# A Minibinder for a Spore Coat Protein U/FanG Domain

The starting design is a 64-residue minibinder that lays a long strand between strands of its target, with a helix resting alongside. The target is a Spore coat protein U/FanG domain-containing protein from Sphingomonadaceae.

Target sequence: MKKMILASAAAMLVASPAFAANSATDQFQINAQIPETCTMQNVSDVNLGALNISTTAGNGALLLSSDATLNTNQFWVSCNKQNQMTLSGPATLQGSRAFQAGVDDAGFTDKLNYRVEALNYFTSGSQPSYSSANGAQNQTSRGPVHRQVRLAAKVLSSENTLRPLAGNYTGTVTVTVQTAL

Starting binder: VVFNFPQSKTFAIIAFVGGGSEDDKKFVKKAKKKRKKRQKKQDKQQQKQQQQFQQQLQEELRRQ

Predicted starting complex, target first:
């Protein structure tokens, strides 16, 4: 079977009748393989800093008054085969002080909704993402890739309608690239 | 046969509501340390899977 594949060299040779007896021909097979591989550089933490809350007295006091967004570093994502980027994380960012029913008024929360969206993984269109509201989105496979990707992390005021308790909020997000069909 | 060799990285999203006290700095430092520990564990698992795949590939090439 392998020797039949190399027979093409013999099919392309045109020997002159005068010199056909002066040559000898033999074949050997060269085999090589490239392993299926994905690699990904480290992703930086995202420190959104102090979130803006309203300090104006009244019905809207202490609600988020602006959106917060920040991107990670650029990092290389490289795969030599069909591959898929997935993003997963906690349902919400968790605050350092837990909400205490019966103690805290009902308009407060110890959890923040968030979004993470890849940038530049697909050549165009919607990118792989994960959010508190929708979970995993647009996490379909693509062909081989070698691109610098960023992840945008967002906390949107429109998605956080309760008053966040004072404290630190954190969540750990996992980005995964793996081979796929 | 489909080979799945995940390359996973973690990152923390950090925000705070309130002042930038010394307690906030300690919280951020602790969160970064915990995240780095988790990443090191994942990296070791990923390296082990890659080594196992390379061994299987070399064995298949040797049998041919």
């Amino acid at each position: 079977m392998k020797k039949m594949i190399l027979a093409s060299a013999a099919a392309m040779l045109v020997a002159s009748p005068a010199f056909a007896a002066n040559s000898a021909t033999d074949q050997f097979q060269i085999n090589a393989q490239i392993p299926e591989t994905c690699t990904m550089q480290n992703v930086s933490d995202v420190n959104l800093g102090a979130l803006n809350i309203s300090t104006t007295a009244g019905n809207g006091a202490l609600l988020l008054s602006s959106d917060a967004t920040l991107n990670t570093n650029q990092f290389w994502v490289s795969c030599n085969k069909q591959n898929q980027m997935t993003l997963s994380g906690p349902a919400t960012l968790q605050g350092s002080r837990a909400f205490q029913a019966g103690v805290d008024d009902a308009g407060f929360t110890d959890k923040l909704n968030y979004r993470v969206e890849a940038l530049n993984y697909f050549t165009s269109g919607s990118q792989p993402s994960y959010s508190s509201a929708n979970g995993a989105q647009n996490q379909t496979s693509r062909g081989p890739v070698h691109r610098q990707v960023r992840l945008a992390a967002k906390v949107l005021s429109s998605e956080n309608t309760l008053r966040p308790l004072a404290g630190n909020y954190t969540g750990t997000v996992t980005v995964t690239v793996q081979t796929a069909l | 046969v489909v080979f799945n060799f995940p390359q996973s990285k973690t990152f923390a999203i950090i925000a705070f509501v309130g002042g930038g006290s010394e307690d906030d700095k300690k919280f951020v430092k602790k969160a970064k340390k915990k995240r780095k520990k988790r990443q090191k564990k994942q990296d070791k698992q990923q390296q082990k899977q890659q080594q196992q795949f390379q061994q299987q590939l070399q064995e298949e090439l040797r049998r041919q």

The binder's strand, from Q7 to V17, forms backbone hydrogen bonds with target G167 to V177 on one side and V46 to L51 on the other. Binder F11, I13, A15 and V17 face largely hydrophobic target residues. All structures and outcomes here are computed predictions, not lab results.

## The strand's end and the helix

Does the F16->N mutant hold on to the target more tightly?

Prediction: Seemingly yes. Binder F16 lies against target G49, A50 and N168. Asparagine keeps the backbone pairing and adds hydrogen bonds to target N168 and the G167 backbone, suggesting that this spot suits a small polar side chain. This mutant becomes the running best.

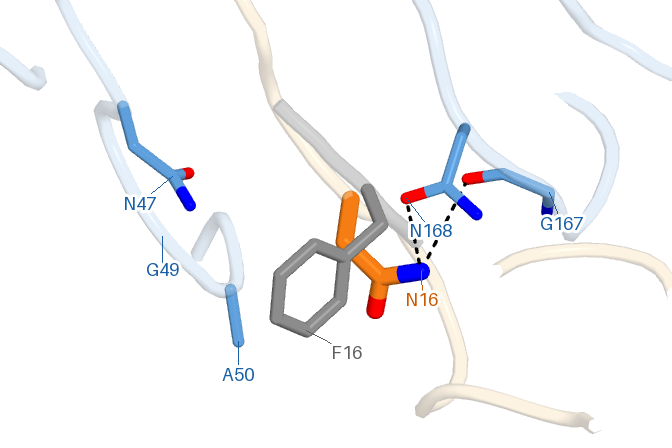
F16->N, with the old side chain gray, the new one orange, and target residues including G49, A50, G167 and N168 blue. Only one of the repeated predictions is pictured each time, with dashes for its possible hydrogen bonds; the text goes by what most predictions agree on, which may be fewer bonds.

Can you tell whether F53->P compromises binding?

Prediction: No, binding is intact. Binder position 53 loses its contact with target P35, but neighboring binder Q54 takes it up, perhaps offsetting proline's tendency to disturb helices. Like every tie, this mutation is not carried forward.

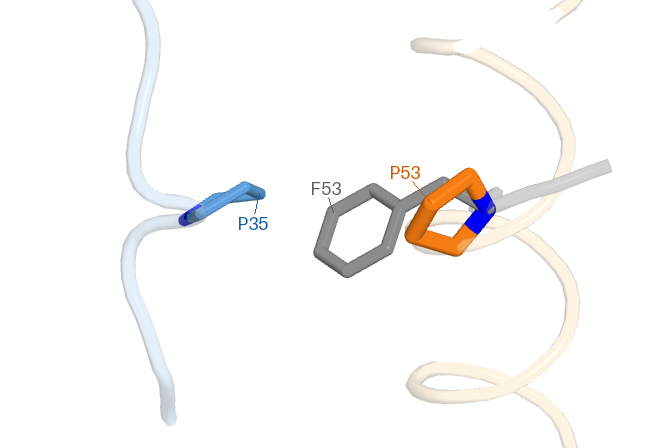
F53->P beside target P35.

If we make V17->A and F27->K, do we lose affinity?

Prediction: No, affinity is kept. Alanine still touches target P164 and Y169 but no longer reaches L51, I53 or A166. Lysine gives up the ring's contacts with target S96, N168 and T170. New interactions, including a salt bridge from binder K32 to target D45, may compensate.

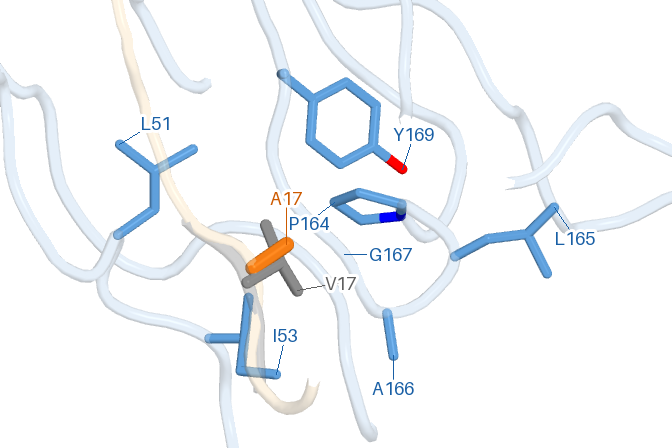
V17->A among target L51, I53, P164 and Y169.

Tighter or looser binding after F27->T?

Prediction: Neither, really. Threonine makes no lasting contact where phenylalanine covers target S96, N168 and T170. The ring on this part of the helix appears dispensable.

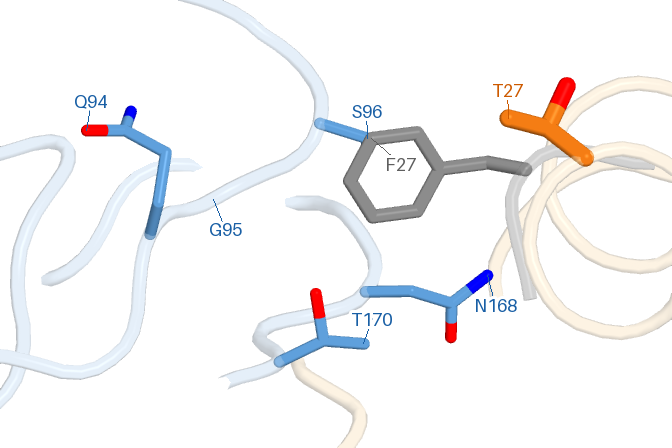
F27->T near target S96, N168 and T170.

## Along the strand and its flanks

Which binds more tightly, the mutant with S8->V and R38->Q or the running best?

Prediction: Neither; they look equivalent. Valine loses serine's hydrogen bond to target T176, while binder position 38 only grazes target T172 before and after. Added contacts from binder Q7, F11 and I13 may balance the loss.

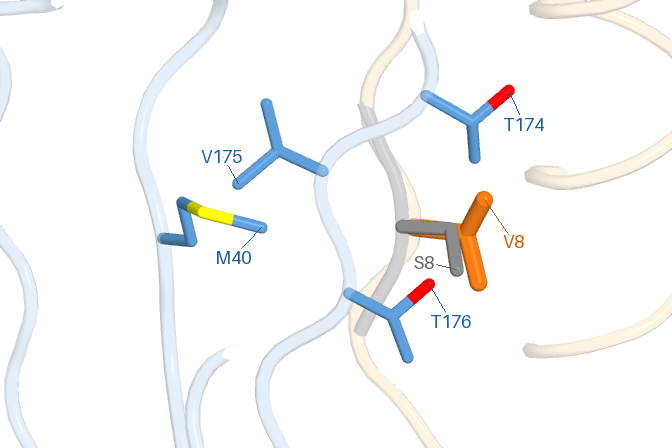
S8->V near target M40, T174 and T176.

Does the P6->T mutant grip the target more tightly?

Prediction: Seemingly not; its grip stays similar. Either residue in this binder loop rests against target Q178. Binder F5 gains backbone pairing with target T179, without evident benefit.

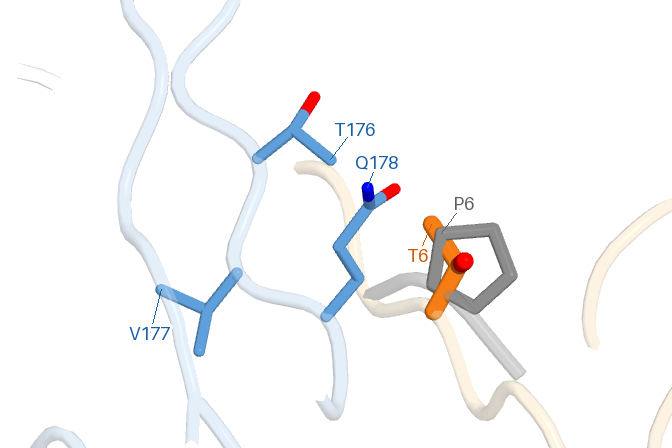
P6->T beside target T176, V177 and Q178.

Does V17->H compromise binding?

Prediction: Yes, binding is compromised. Valine ends the binder's strand among target L51, I53, P164, A166 and Y169, whereas the mutant cannot be placed reliably. Since alanine is tolerated in a double mutant, histidine is probably too bulky or polar for this hydrophobic niche. V17 stays.

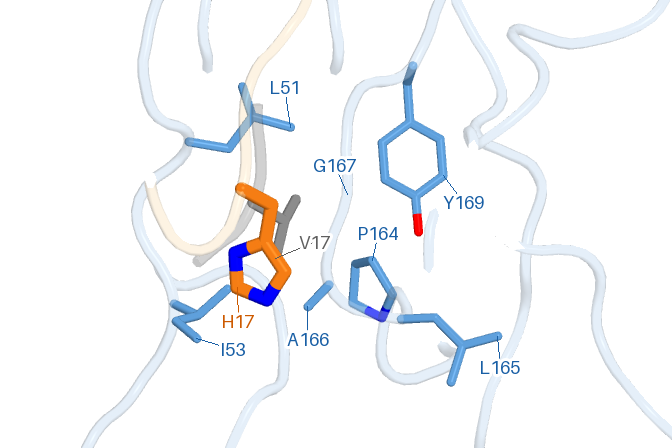
V17->H among target L51, I53, P164 and Y169.

If we make T10->N, do we lose affinity?

Prediction: No, affinity is kept. Binder T10 lies against target T172 and T174. Asparagine still touches the former and hydrogen-bonds to the latter, apparently an even trade on this polar surface.

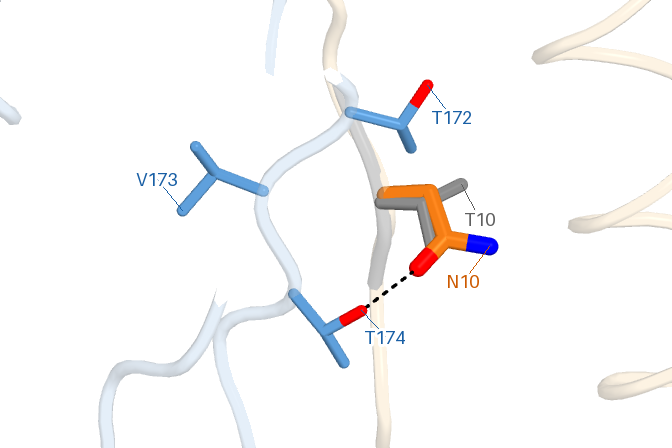
T10->N beside target T172, V173 and T174.

Tighter or looser binding after R38->L?

Prediction: Much tighter. Both side chains merely brush target T172 from the binder's helix, so the contacts do not explain the gain. Leucine might stabilize the binder's own fold. Removing the charge alone seems insufficient, since glutamine, alongside S8->V, brings no gain. R38->L joins F16->N in the running best.

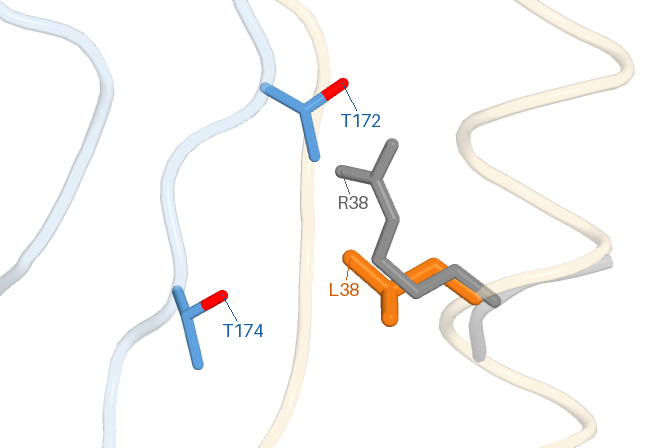
R38->L near target T172 and T174.

## The middle of the strand

Which binds more tightly, the F11->V mutant or the running best?

Prediction: The running best does. Binder F11 reaches into a pocket lined by target V43, V46, T72, V116, L151 and V173. Valine keeps the backbone pairing but touches only target V43 and D45, probably leaving the pocket underfilled.

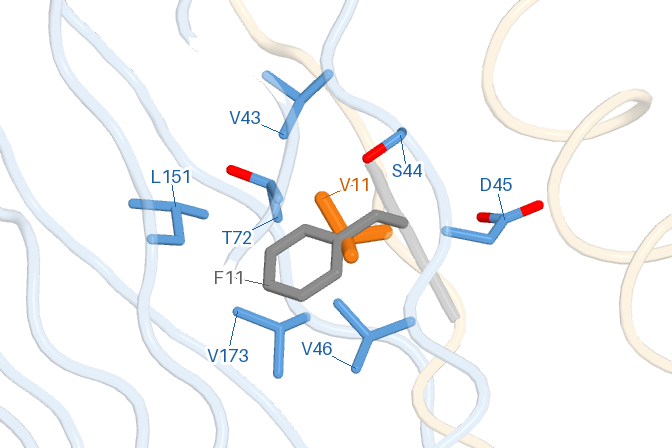
F11->V among target V43, V46, T72, L151 and V173.

Does the mutant with N4->D and A12->Y hold on more tightly?

Prediction: Seemingly not; its grip loosens greatly. In the binder's loop, aspartate turns a glancing contact with target Q178 into a hydrogen bond. Tyrosine retains alanine's contacts with target D45 and V46, but neighboring binder I13 loses its hydrogen bond to target T170 and its contact with V173. The large ring may distort the strand, although neither mutation is tested alone. Both are dropped.

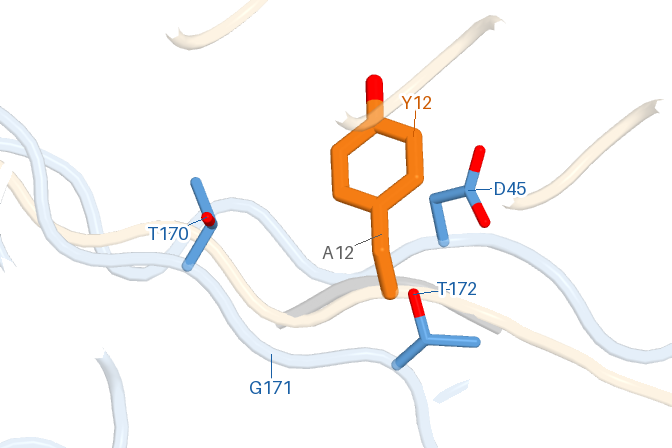
A12->Y between target D45, T170 and T172.

Can you tell whether A12->L with V28->L compromises binding?

Prediction: It doesn't; it strengthens it. Binder L12 keeps alanine's interactions and also reaches target T172. On the helix, position 28 trades contact with target N168 for a faint touch on T170. Leucine may fill space beside the strand better than alanine or tyrosine, but the credit belongs to the pair. Both enter the running best.

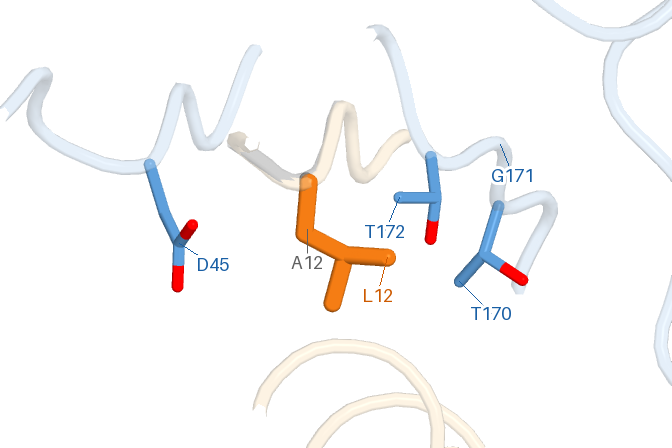
A12->L between target D45, T170 and T172.

## The N-terminal loop and adjoining strand

If we make F3->M, do we lose affinity?

Prediction: Yes, affinity falls. Both residues make the same backbone hydrogen bond from the binder's loop to target T179, so the contacts leave the decline unexplained. F3 stays.

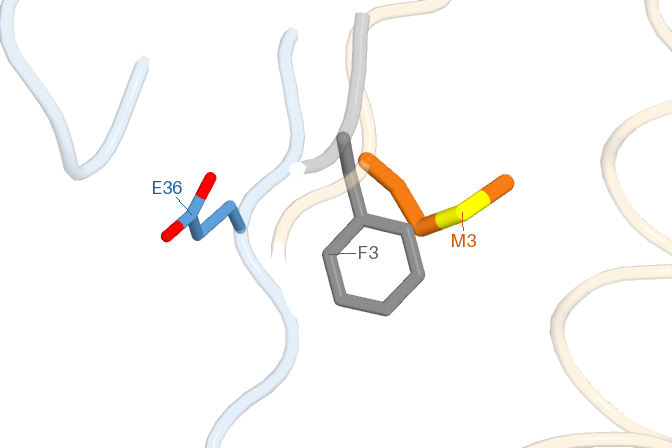
F3->M near target E36.

Tighter or looser binding after F11->M with I13->L?

Prediction: Much looser. In the running best, F11 fills its pocket while I13 nestles against target L93, Y114, A153 and V173. The mutant has no dependable modelled placement. Both replacements are hydrophobic, so shape probably matters too, though their effects cannot be separated. Neither is kept.

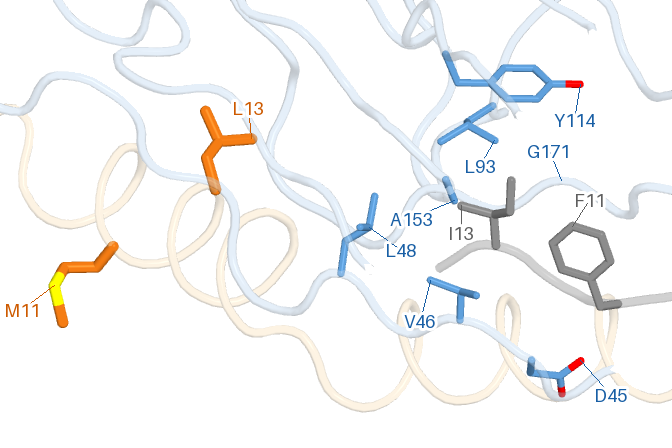
F11->M and I13->L laid onto the earlier design's pose, near target V46, L93, Y114 and A153.

Which binds more tightly, the S8->T mutant or the running best?

Prediction: The running best does. Serine and threonine both hydrogen-bond to target T176, so the contacts offer no reason. Side-chain branching alone is a doubtful explanation, because valine is tolerated here alongside R38->Q.

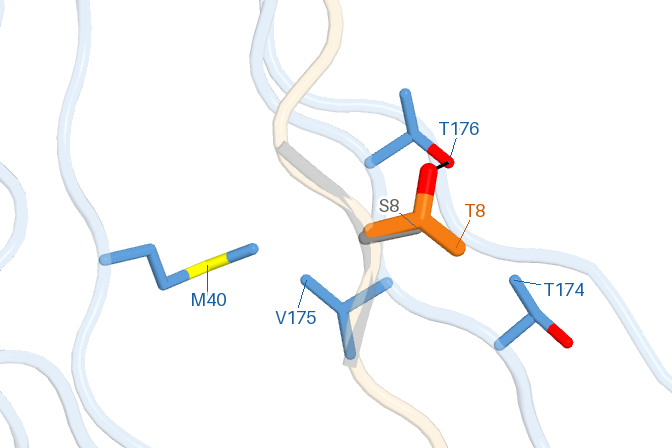
S8->T near target M40, T174 and T176.

Does the Q7->L mutant hold the target more tightly?

Prediction: Seemingly not; its grip loosens sharply. Binder Q7 lies against target C38, T39 and M40 and pairs with the V177 backbone. With leucine, the binder's position becomes uncertain. Glutamine's slender shape or polar tip may be needed where the strand begins, and Q7 stays.

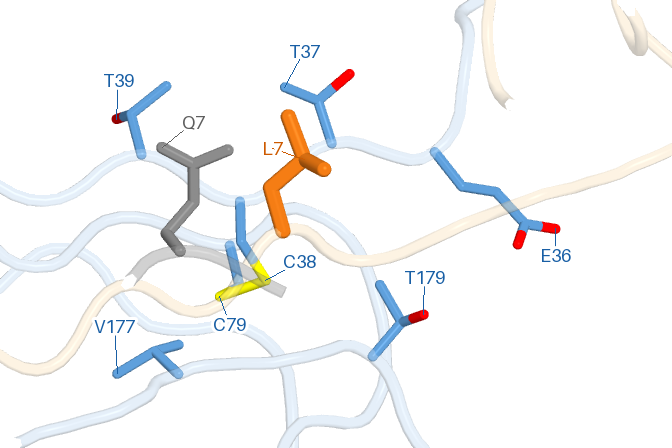
Q7->L laid onto the earlier design's pose, near target C38, T39 and V177.

If we make T10->Q and F11->Q, do we lose affinity?

Prediction: Yes, affinity falls steeply. Binder T10 rests on target T172 and T174 while F11 occupies the hydrophobic pocket, and no convincing arrangement emerges once both are replaced. Burying a polar amide at position 11 is the likelier problem, given that T10->N is tolerated and F11->V is harmful, but this pair cannot prove it. Neither mutation is kept.

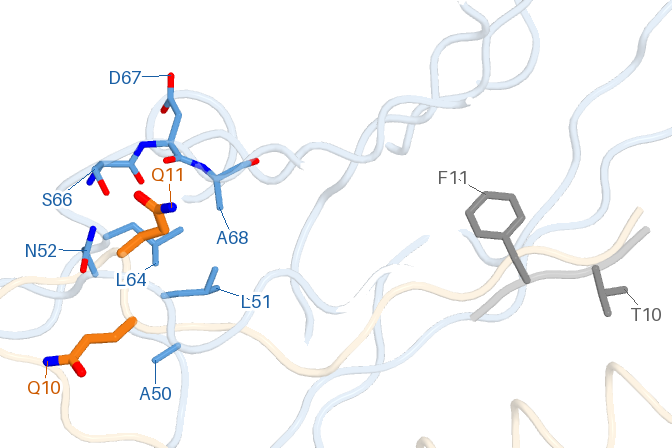
T10->Q and F11->Q laid onto the earlier design's pose, with target A50, L51, N52 and L64 among the residues drawn.

## The whole interface

The overall best design carries A12->L, F16->N, V28->L and R38->L. It is predicted to bind far better than the start, with a confidently modelled interface.

Final binder: VVFNFPQSKTFLIIANVGGGSEDDKKFLKKAKKKRKKLQKKQDKQQQKQQQQFQQQLQEELRRQ

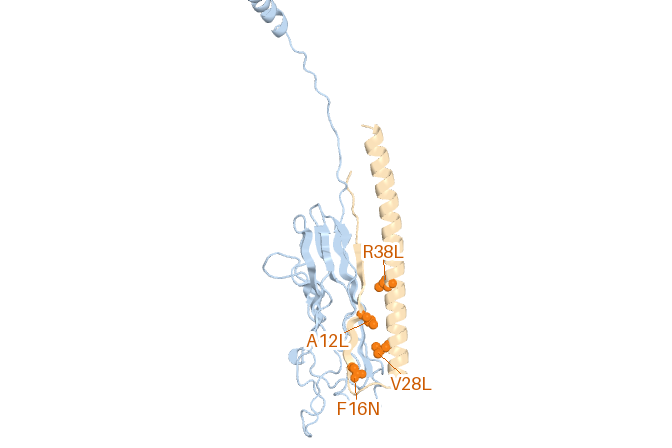
The final complex, with the target pale blue, the binder pale orange, and side chains that differ from the start as orange spheres.

The predictions favor a binder strand that pairs with the target along both edges and anchors itself through Q7, K9, F11, I13, A15 and V17. They favor glutamine at binder position 7, a large aromatic ring at 11, retaining isoleucine at 13, and a compact hydrophobic residue at 17; K9 and A15 are untested. Between these anchors, they support serine at 8, a small polar residue at 10, hydrogen-bonding asparagine at 16, and leucine at 12 together with leucine at 28. Leucine at 38 and phenylalanine at 3 are also preferred, for reasons the contacts do not reveal, while the rings at 27 and 53 look replaceable.

The changes to avoid, by these predictions, are shrinking or polarizing binder position 11, reshaping 11 and 13 together, and introducing histidine at 17, leucine at 7, threonine at 8, methionine at 3, or tyrosine at 12 with aspartate at 4.